The starting design is an antibody Fv that sits against the strands and neighbouring helices of a STAS domain-containing protein from Cystobacterineae.

Starting design: VH: QVQLQQSGPRLVRPSQTLSLTCAISGDSISNLNHAWSWIRQSPSRGLEWLGRTRYRSSWLNDYAVSVKSRITVNPDTSRNQFTLQLNSVTPEDTALYYCARARTPKFIIPQAYFDYWGQGTLVTVSS VL: QSALTQPASVSGSPGQSITISCTGTSSDGVDLDYVNWYQQHPDKAPKVLLYEVDQRYSGVSSRFSGSKSGNTASLTISGLQAEDQADYHCSSFAGKRQIVFGGGTKLTVL

Target: MNQVLEVRRGAASALAGAGRVETLMLEGELSEQDLLTLCDELSQRMHRGLRQVVLDLSEVGHLNYKGVKPLMARAEAFRRTGGDLKLSGLSPYLAAIFRAAGAHDAFEIYPHMNDARAAFGLARAPFV

This is the structural model for those sequences.
Amino acid sequence: MNQVLEVRRGAASALAGAGRVETLMLEGELSEQDLLTLCDELSQRMHRGLRQVVLDLSEVGHLNYKGVKPLMARAEAFRRTGGDLKLSGLSPYLAAIFRAAGAHDAFEIYPHMNDARAAFGLARAPFV
Amino acid sequence: QVQLQQSGPRLVRPSQTLSLTCAISGDSISNLNHAWSWIRQSPSRGLEWLGRTRYRSSWLNDYAVSVKSRITVNPDTSRNQFTLQLNSVTPEDTALYYCARARTPKFIIPQAYFDYWGQGTLVTVSS
Amino acid sequence: QSALTQPASVSGSPGQSITISCTGTSSDGVDLDYVNWYQQHPDKAPKVLLYEVDQRYSGVSSRFSGSKSGNTASLTISGLQAEDQADYHCSSFAGKRQIVFGGGTKLTVL
């Protein structure tokens, strides 16, 4: 099932690392604190020039809903740089957690990490 | 200072089990930010990743498809070491074997760069 | 065969720049955004030079740089020196849980 919650019109990636997509494959059960730590990792990578990120959740069994809003804020930070933070591999259980946290429109969500990575390639055409 | 020290036999007969040990100093095998791998090198196949272990509330393993039916990687927290066990070896398993450390945060599946390597152990499989 | 293809050998003269390629195939699920580069001198373990395409590992000279275009990652060594003569390996992951290496490139400094 292809779950694209929202297609965003973004600025073309003009910064260092343009065109590069990094995929972070997550695993385990993530507490609120783990999600805050993940946000710190994402900020460090953004500082080093990363703009296009996929978080793959296909191996994640659970995550604490209180960490979803910090993750939404991190995605917005990537968008302000002209990039994005996209999700892949959400189970129906995880999707329900994201909906309960008010994040149903906050991310582009794809069934597989390759789909999410390919979506960055589709956002290349500028408007005049 | 992190060091990986390897030990184990250098000659193994076909059909037997190859066993190697990697002892860790300057780091903990249960460090949540690290993963521990075995890699081998031969003239015909170059460097070949074999498998890894890591601690994520329990011990998790990943194995290369080419050997997954024959390989086990076992952590030993009391001795701060991990072992490679490769069953049913053939002469094609003759190689220089390395252990190596990779960095990854505890909830991320380990990314593939190895910052510390053991000294290498040449294992010959022959009758 | 390896999912990452490197030339078997390259050569250059002191002071020149050389580039070593590492080409993946999309059908093998190789993600070149995670390409790492290792230097290996004879009888020594590999040492990481670059990770994530273009990030230099701590203490690595700025003479080593990395880039990626399409399905090809590149290691560039500028100001070639005699001690750069070594084998060079690229690696990345394939799919979710597999790590792959290229076949290696022998660099000869003339």
């Amino acid at each position: 099932m292809n779950q694209v919650l929202e297609v965003r019109r973004g600025a073309a990636s003009a910064l260092a690392g343009a065109g590069r997509v990094e995929t972070l494959m997550l695993e385990g059960e993530l507490s609120e604190q783990d999600l805050l730590t993940l946000c710190d990792e994402l900020s460090q990578r953004m500082h080093r020039g990363l703009r296009q990120v996929v978080l793959d959740l296909s191996e994640v069994g659970h995550l604490n809903y209180k960490g979803v809003k910090p993750l939404m804020a991190r995605a917005e930070a990537f968008r302000r740089t002209g990039g994005d933070l996209k999700l892949s591999g959400l189970s129906p259980y995880l999707a329900a957690i994201f909906r309960a946290a008010g994040a149903h429109d906050a991310f582009e969500i794809y069934p597989h990490m390759n789909d999410a990575r390919a979506a960055f390639g589709l956002a290349r055409a500028p408007f005049v | 200072q992190v060091q990986l020290q390897q030990s184990g036999p250098r000659l193994v007969r076909p059909s037997q089990t190859l066993s190697l040990t990697c002892a860790i100093s300057g780091d903990s095998i249960s460090n949540l930010n690290h993963a521990w791998s075995w890699i081998r090198q031969s003239p015909s196949r170059g460097l070949e990743w074999l498998g890894r272990t890591r601690y994520r509330s329990s011990w998790l393993n990943d194995y290369a498809v080419s050997v997954k039916s024959r390989i086990t990687v076992n952590p030993d927290t009391s001795r701060n070491q991990f072992t490679l066990q490769l069953n049913s070896v053939t002469p094609e398993d003759t190689a220089l074997y390395y252990c190596a450390r990779a960095r990854t945060p505890k909830f991320i599946i380990p990314q593939a760069y190895f910052d510390y390597w053991g000294q290498g152990t040449l294992v010959t499989v022959s009758s | 065969q390896s999912a990452l293809t490197q030339p078997a050998s390259v050569s250059g003269s002191p002071g020149q720049s050389i580039t070593i390629s590492c080409t993946g195939t999309s059908s093998d699920g190789v993600d070149l955004d995670y390409v790492n580069w290792y230097q290996q001198h004879p009888d020594k373990a590999p040492k990481v030079l670059l990770y994530e395409v273009d990030q230099r590992y701590s203490g690595v000279s700025s003479r080593f740089s990395g880039s990626k275009s399409g399905n090809t990652a590149s290691l560039t060594i500028s100001g070639l020196q005699a001690e750069d003569q070594a084998d060079y390996h690229c690696s990345s992951f394939a799919g979710k849980r597999q790590i792959v290496f290229g076949g290696g490139t022998k660099l000869t400094v003339l």

Numbering is sequential along each chain. Binder residues are marked heavy or light; all others are the target's. In CDR-H3, heavy Phe107 and heavy Ile109 pair backbone to backbone with Glu27 and Met25. Around them, heavy Arg54, heavy Arg56 and light Arg97 form salt bridges with Glu27, while light Glu52 meets Arg45 and Arg48.

Every structure and binding change here is computed, and none has been checked by experiment. Each mutant is built on and compared with the reference, the best design so far.

## Mutant 1

Problem: Light Gly95 in CDR-L3 grazes Met25. Is light Gly95→Tyr a gain, a loss or neutral for binding?

Solution: A predicted loss. The tyrosine reaches Met113 and hydrogen-bonds to Asn114, but the pose shifts and light Lys96 leaves Met25 and Ser58. The ring probably fits only by displacing its loop.

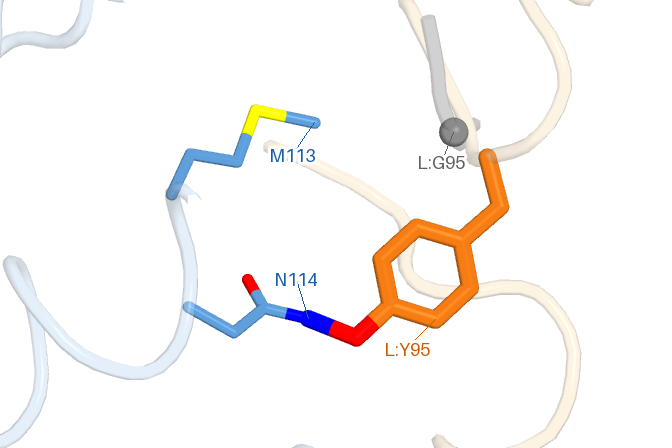
Light Gly95→Tyr beside Met113 and Asn114, with the old residue gray, the new one orange and the target blue. Each close-up shows one of several predicted models, with close polar atoms joined by dashes; a bond that most other predictions lack is treated as absent in the text.

## Mutant 2

Problem: Heavy Ile109 lies against Met25, Glu27 and Glu59, and light Arg97 in CDR-L3 bridges both glutamates. Should heavy Ile109→Tyr with light Arg97→Tyr go into affinity maturation?

Solution: No; the pair is predicted to undermine binding. The mutant cannot be placed reliably, so its contacts are unknown. Lost charge or added bulk could be responsible.

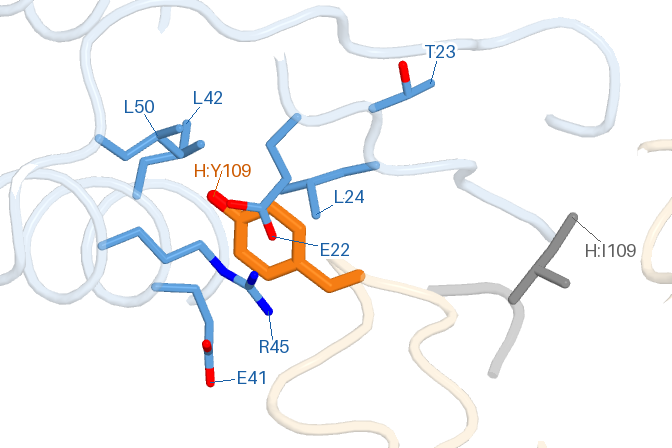
Heavy Ile109→Tyr, with the mutant overlaid on the reference pose, near Glu22, Leu24, Glu41 and Arg45.

## Mutant 3

Problem: Heavy Ile108 in CDR-H3 only brushes Met25, Leu26 and Glu27. Would heavy Ile108→Leu outcompete the reference?

Solution: Yes, it is expected to, and it becomes the reference. The leucine settles against Leu26, and light Gln55 gains contact with Arg48, although heavy Pro105 leaves Glu41. Branching farther from the backbone may fit this strand better.

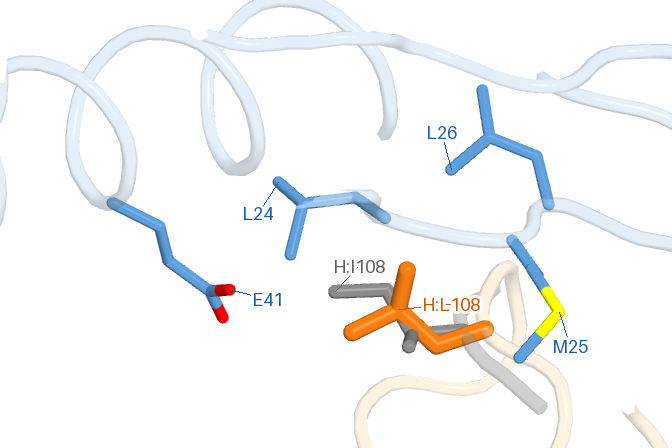
Heavy Ile108→Leu with Leu24, Met25, Leu26 and Glu41.

## Mutant 4

Problem: Heavy Lys106 in CDR-H3 forms a salt bridge with Asp34, and light Gln55 in CDR-L2 rests on Arg48. How would heavy Lys106→Arg with light Gln55→Glu change the interaction?

Solution: The prediction is a weaker one. The arginine keeps the bridge, but the glutamate finds no lasting partner, the pose moves and light Glu52 loses Arg48. A second acid may disturb that pairing, though neither edit is tested alone.

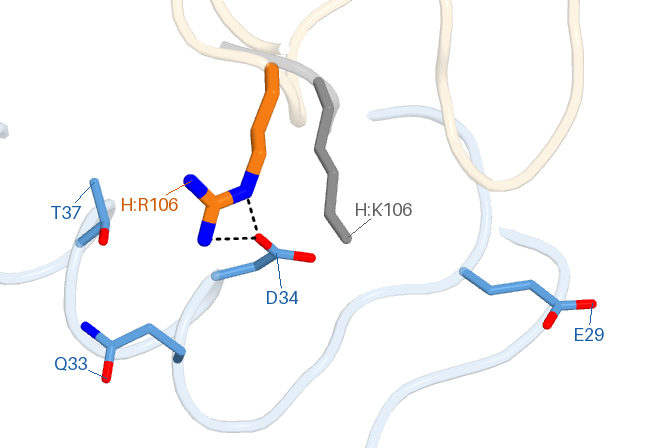
Heavy Lys106→Arg with Glu29, Gln33, Asp34 and Thr37.

## Mutant 5

Problem: Heavy Arg56 in CDR-H2 makes a salt bridge to Glu27. Would heavy Arg56→Gln strengthen the binder's grip?

Solution: No, the computed grip is far weaker, and no dependable pose emerges. Neutral glutamine cannot form a salt bridge, so positive charge near this acidic loop probably matters.

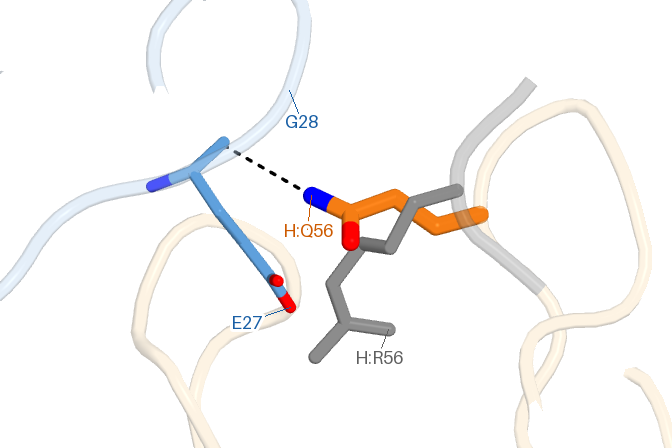
Heavy Arg56→Gln with Glu27 and Gly28.

## Mutant 6

Problem: Heavy Pro110 in CDR-H3 hardly reaches Glu27. With heavy Pro110→Gln, would the complex be more or less stable?

Solution: More stable, as modelled, and the edit is carried forward. Glutamine hydrogen-bonds to the backbone of Thr23 and Met25 and lies against Leu24 and Met25. Its amide offers the strand polar partners that proline's ring lacks, apparently outweighing lost contacts such as that of heavy Leu108 with Leu26.

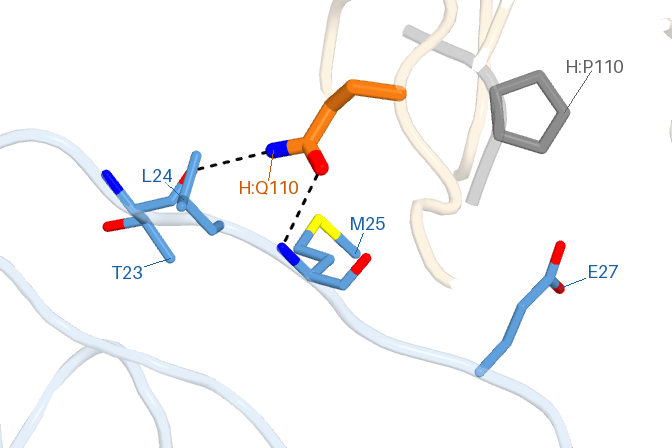
Heavy Pro110→Gln with Thr23, Leu24, Met25 and Glu27.

## Mutant 7

Problem: Heavy Ile109 pairs with the Met25 backbone and touches Leu26, Glu27 and Glu59. Is heavy Ile109→Lys a gain, a loss or neutral?

Solution: A computed loss. Lysine keeps the backbone bond and adds a salt bridge to Glu59, but heavy Arg56 loses Glu27. Another positive charge may crowd the arginines already serving these acids.

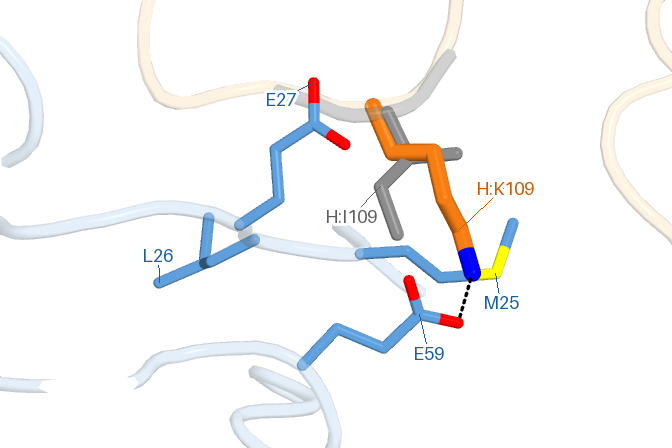
Heavy Ile109→Lys with Met25, Leu26, Glu27 and Glu59.

## Mutant 8

Problem: Heavy Ser57 in CDR-H2 skims Glu29, and light Ser26 in CDR-L1 skims Ala125. Should heavy Ser57→Tyr with light Ser26→Met enter affinity maturation?

Solution: No; predicted binding falls. The tyrosine still only skims Glu29, the methionine holds nothing steadily, and heavy Arg56 sits less closely on Glu27. Larger side chains seem to buy nothing at these peripheral sites, though the contacts do not clearly explain the drop.

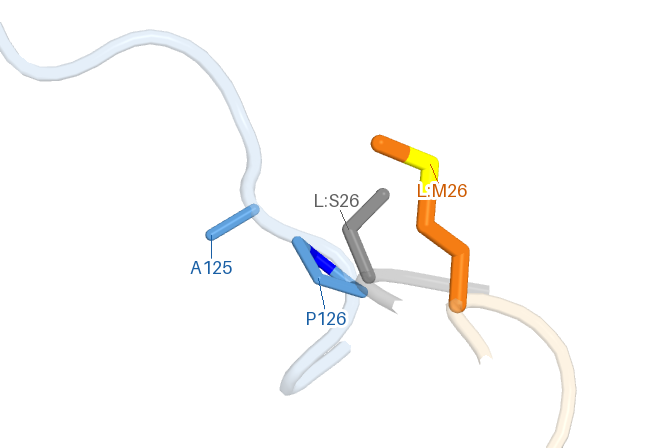
Light Ser26→Met with Ala125 and Pro126.

## Mutant 9

Problem: Light Asp33 in CDR-L1 bridges to Arg20 and sits close to the like-charged Glu22, while heavy Ile109 lies along Met25 to Glu27. Would heavy Ile109→Lys with light Asp33→Met outcompete the reference?

Solution: No, it is expected to lose by a wide margin. Lysine again reaches Glu59, and methionine touches Val21 and Glu22 but forfeits the Arg20 bridge. The lysine alone costs less, suggesting that replacing the aspartate adds to the damage.

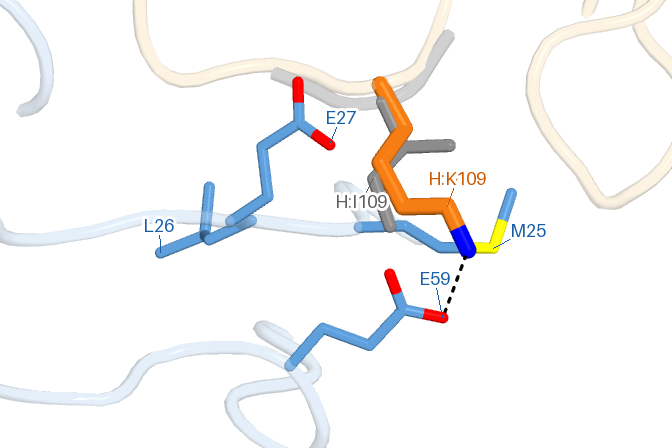
Heavy Ile109→Lys in the double mutant, with Met25, Leu26, Glu27 and Glu59.

## Mutant 10

Problem: In CDR-L1, light Asp31 now just grazes Thr23 and Phe127, and light Tyr34 hydrogen-bonds to the Thr23 backbone. How would light Asp31→Thr with light Tyr34→Phe change the interaction?

Solution: They are predicted to strengthen it, and both join the reference. The threonine has no stable contact, while the phenylalanine lies on Glu22 and Leu24. The pose shifts: light Asp33 takes over the Thr23 bond and trades Arg20 for Arg117, and heavy Arg56 gives up Glu27, so that bridge seems dispensable here. Removing a hydroxyl and a charge may let the loop reseat, but the credit cannot be divided.

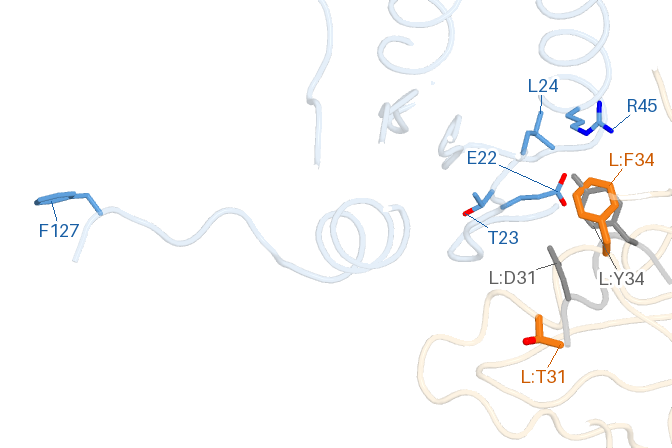
Light Tyr34→Phe and light Asp31→Thr with Glu22, Thr23, Leu24, Arg45 and Phe127.

## Mutant 11

Problem: Heavy Leu108 now rests on Leu24. Would heavy Leu108→Tyr tighten the grip?

Solution: No, the modelled grip weakens. Tyrosine touches Leu24, Leu26 and Leu38 and hydrogen-bonds to Glu41 and Arg45, yet light Phe34 and light Glu52 lose their packing against Glu22. The larger ring may gain its contacts at the light chain's expense.

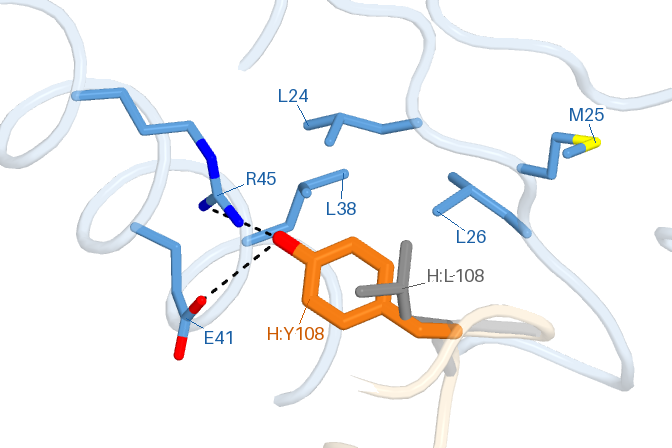
Heavy Leu108→Tyr with Leu24, Leu26, Leu38, Glu41 and Arg45.

## Mutant 12

Problem: Heavy Gln110 bonds to the backbone of Thr23 and Met25, and light Asp33 engages Thr23 and Arg117. With heavy Gln110→Ile and light Asp33→Leu, would the complex be more or less stable?

Solution: Much less stable, by prediction. Isoleucine touches Met25 and leucine touches Met113, but neither side chain can hydrogen-bond or pair charges. Losing those polar links is the likely cause, with each edit's share unknown.

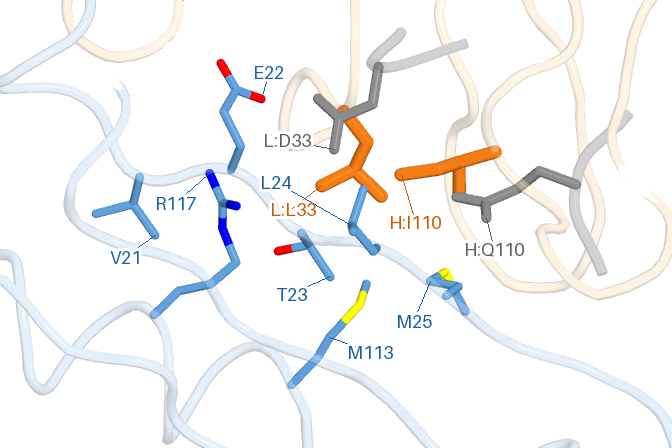
Light Asp33→Leu and heavy Gln110→Ile with Glu22, Thr23, Met25, Met113 and Arg117.

## Mutant 13

Problem: Light Gly29 in CDR-L1 makes glancing contact with Arg117. Is light Gly29→Glu a gain, a loss or neutral?

Solution: Neutral in the prediction, so the reference stands. Despite the nearby arginine, the glutamate forms no persistent contact and probably faces solvent.

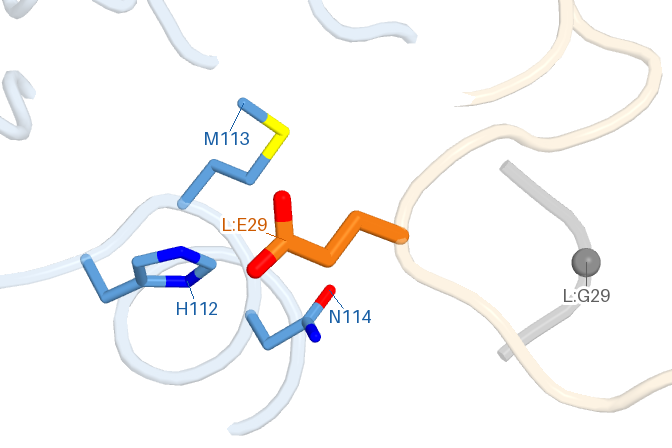
Light Gly29→Glu, with the reference overlaid on the mutant's pose, near His112, Met113 and Asn114.

## Mutant 14

Problem: Heavy Leu60 in CDR-H2 scarcely meets Glu27, and light Asp28 in CDR-L1 hydrogen-bonds to Asn114. Should heavy Leu60→Gly with light Asp28→Thr go into affinity maturation?

Solution: Optional; computed binding is about the same, and neither is kept. Glycine makes no steady contact, threonine touches Asn114 and forms a backbone hydrogen bond with Arg117, and heavy Arg56 regains Glu27. These exchanges may roughly cancel.

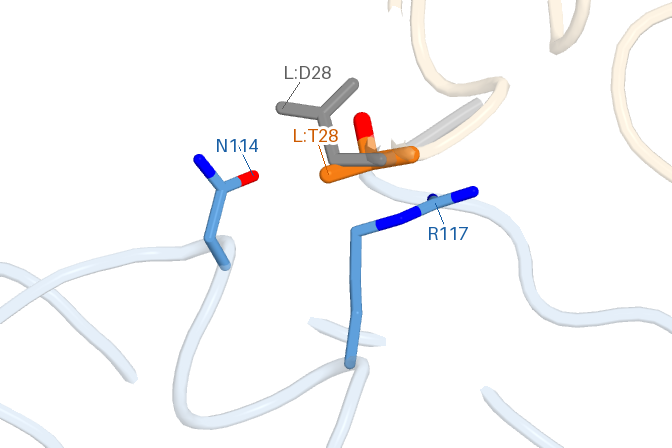
Light Asp28→Thr with Asn114 and Arg117.

## Mutant 15

Problem: Light Val30 in CDR-L1 leans on Arg117. Would light Val30→Trp outcompete the reference?

Solution: Plausibly not; they are modelled as evenly matched, and valine stays. Tryptophan covers Met25, Met113 and Arg117, and light Asp28 gains a salt bridge to Arg117. The contacts do not explain why this brings no advantage.

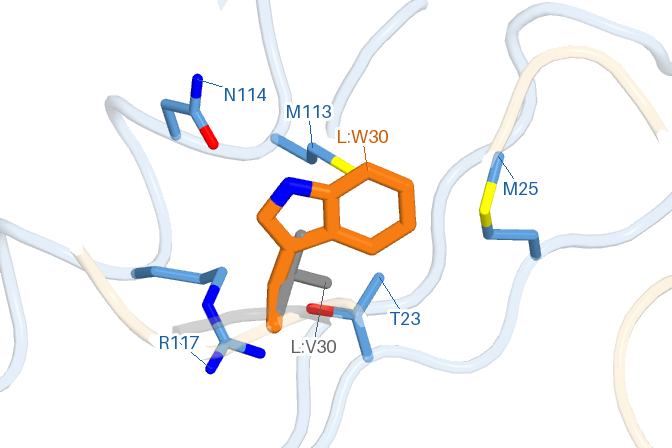
Light Val30→Trp with Thr23, Met25, Met113 and Arg117.

## Mutant 16

Problem: Heavy Ile109 still pairs with the Met25 backbone and touches Leu26, Glu27 and Glu59. How would heavy Ile109→Phe change the interaction?

Solution: It is expected to weaken it. Phenylalanine touches the same residues but loses the backbone bond, and light Phe34 leaves Glu22. Compact, beta-branched isoleucine probably suits the strand pairing better than a ring does.

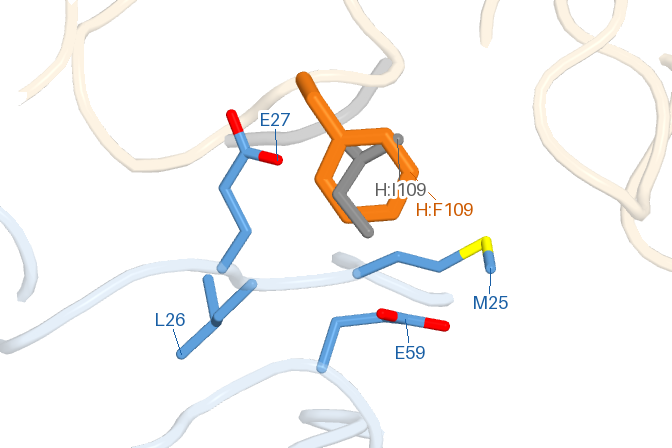
Heavy Ile109→Phe with Met25, Leu26, Glu27 and Glu59.

## Mutant 17

Problem: Heavy Phe107 pairs with the Glu27 backbone and nestles among Leu30, Asp34, Thr37 and Leu38. Would heavy Phe107→Asn strengthen the grip?

Solution: No, predicted binding drops sharply. Asparagine keeps the pairing and adds a hydrogen bond to the Glu27 backbone, but no longer reaches Thr37 or Leu38. A small amide apparently cannot replace the ring's hydrophobic packing.

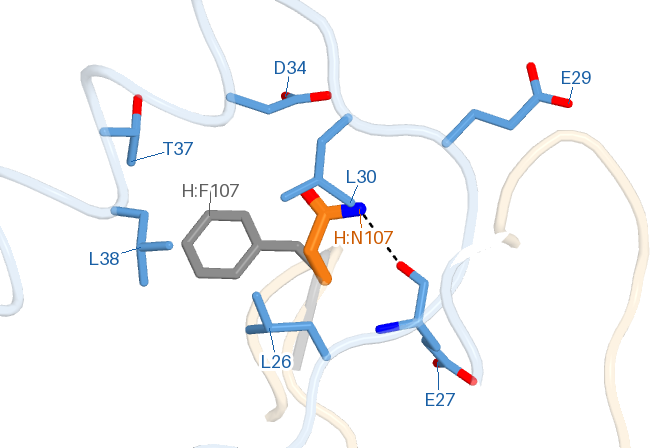
Heavy Phe107→Asn with Glu27, Leu30, Asp34, Thr37 and Leu38.

## What the target wants

The best design carries heavy Ile108→Leu, heavy Pro110→Gln, light Asp31→Thr and light Tyr34→Phe, and is predicted to bind far better than the start.

Final design: VH: QVQLQQSGPRLVRPSQTLSLTCAISGDSISNLNHAWSWIRQSPSRGLEWLGRTRYRSSWLNDYAVSVKSRITVNPDTSRNQFTLQLNSVTPEDTALYYCARARTPKFLIQQAYFDYWGQGTLVTVSS VL: QSALTQPASVSGSPGQSITISCTGTSSDGVTLDFVNWYQQHPDKAPKVLLYEVDQRYSGVSSRFSGSKSGNTASLTISGLQAEDQADYHCSSFAGKRQIVFGGGTKLTVL

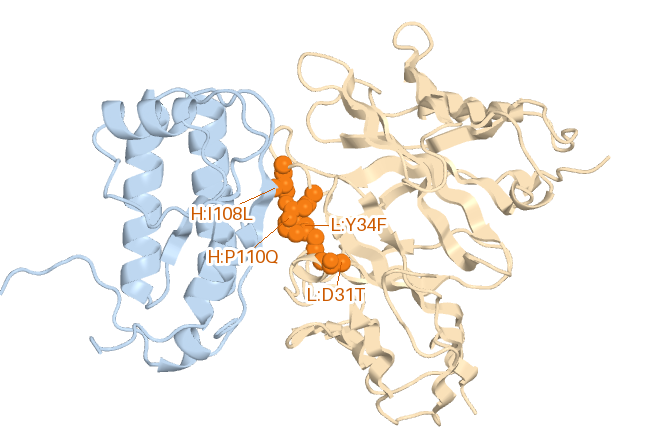
The final complex, with the target pale blue, the binder pale orange and the changed side chains as orange spheres.

The predictions favor a CDR-H3 that hydrogen-bonds along the target's backbone from Thr23 to Glu27. It does best with a large hydrophobic ring at heavy 107, leucine at heavy 108, isoleucine at heavy 109 and a glutamine amide at heavy 110. In CDR-L1 they favor aspartate at light 33, and phenylalanine at light 34 together with threonine at light 31.

Complementary charges surround this core in the modelled complex: heavy Arg54 and light Arg97 at Glu27, heavy Lys106 at Asp34, and light Glu52 at Arg45 and Arg48. Heavy Arg56 appears worth keeping, although its bridge comes and goes.

The predictions disfavor aromatic bulk at heavy 108, heavy 109 or light 95, extra positive charge at heavy 109, a small polar residue at heavy 107, and hydrophobic replacements for the polar links to the strand. Added contacts alone are a poor guide, especially when they cost existing ones.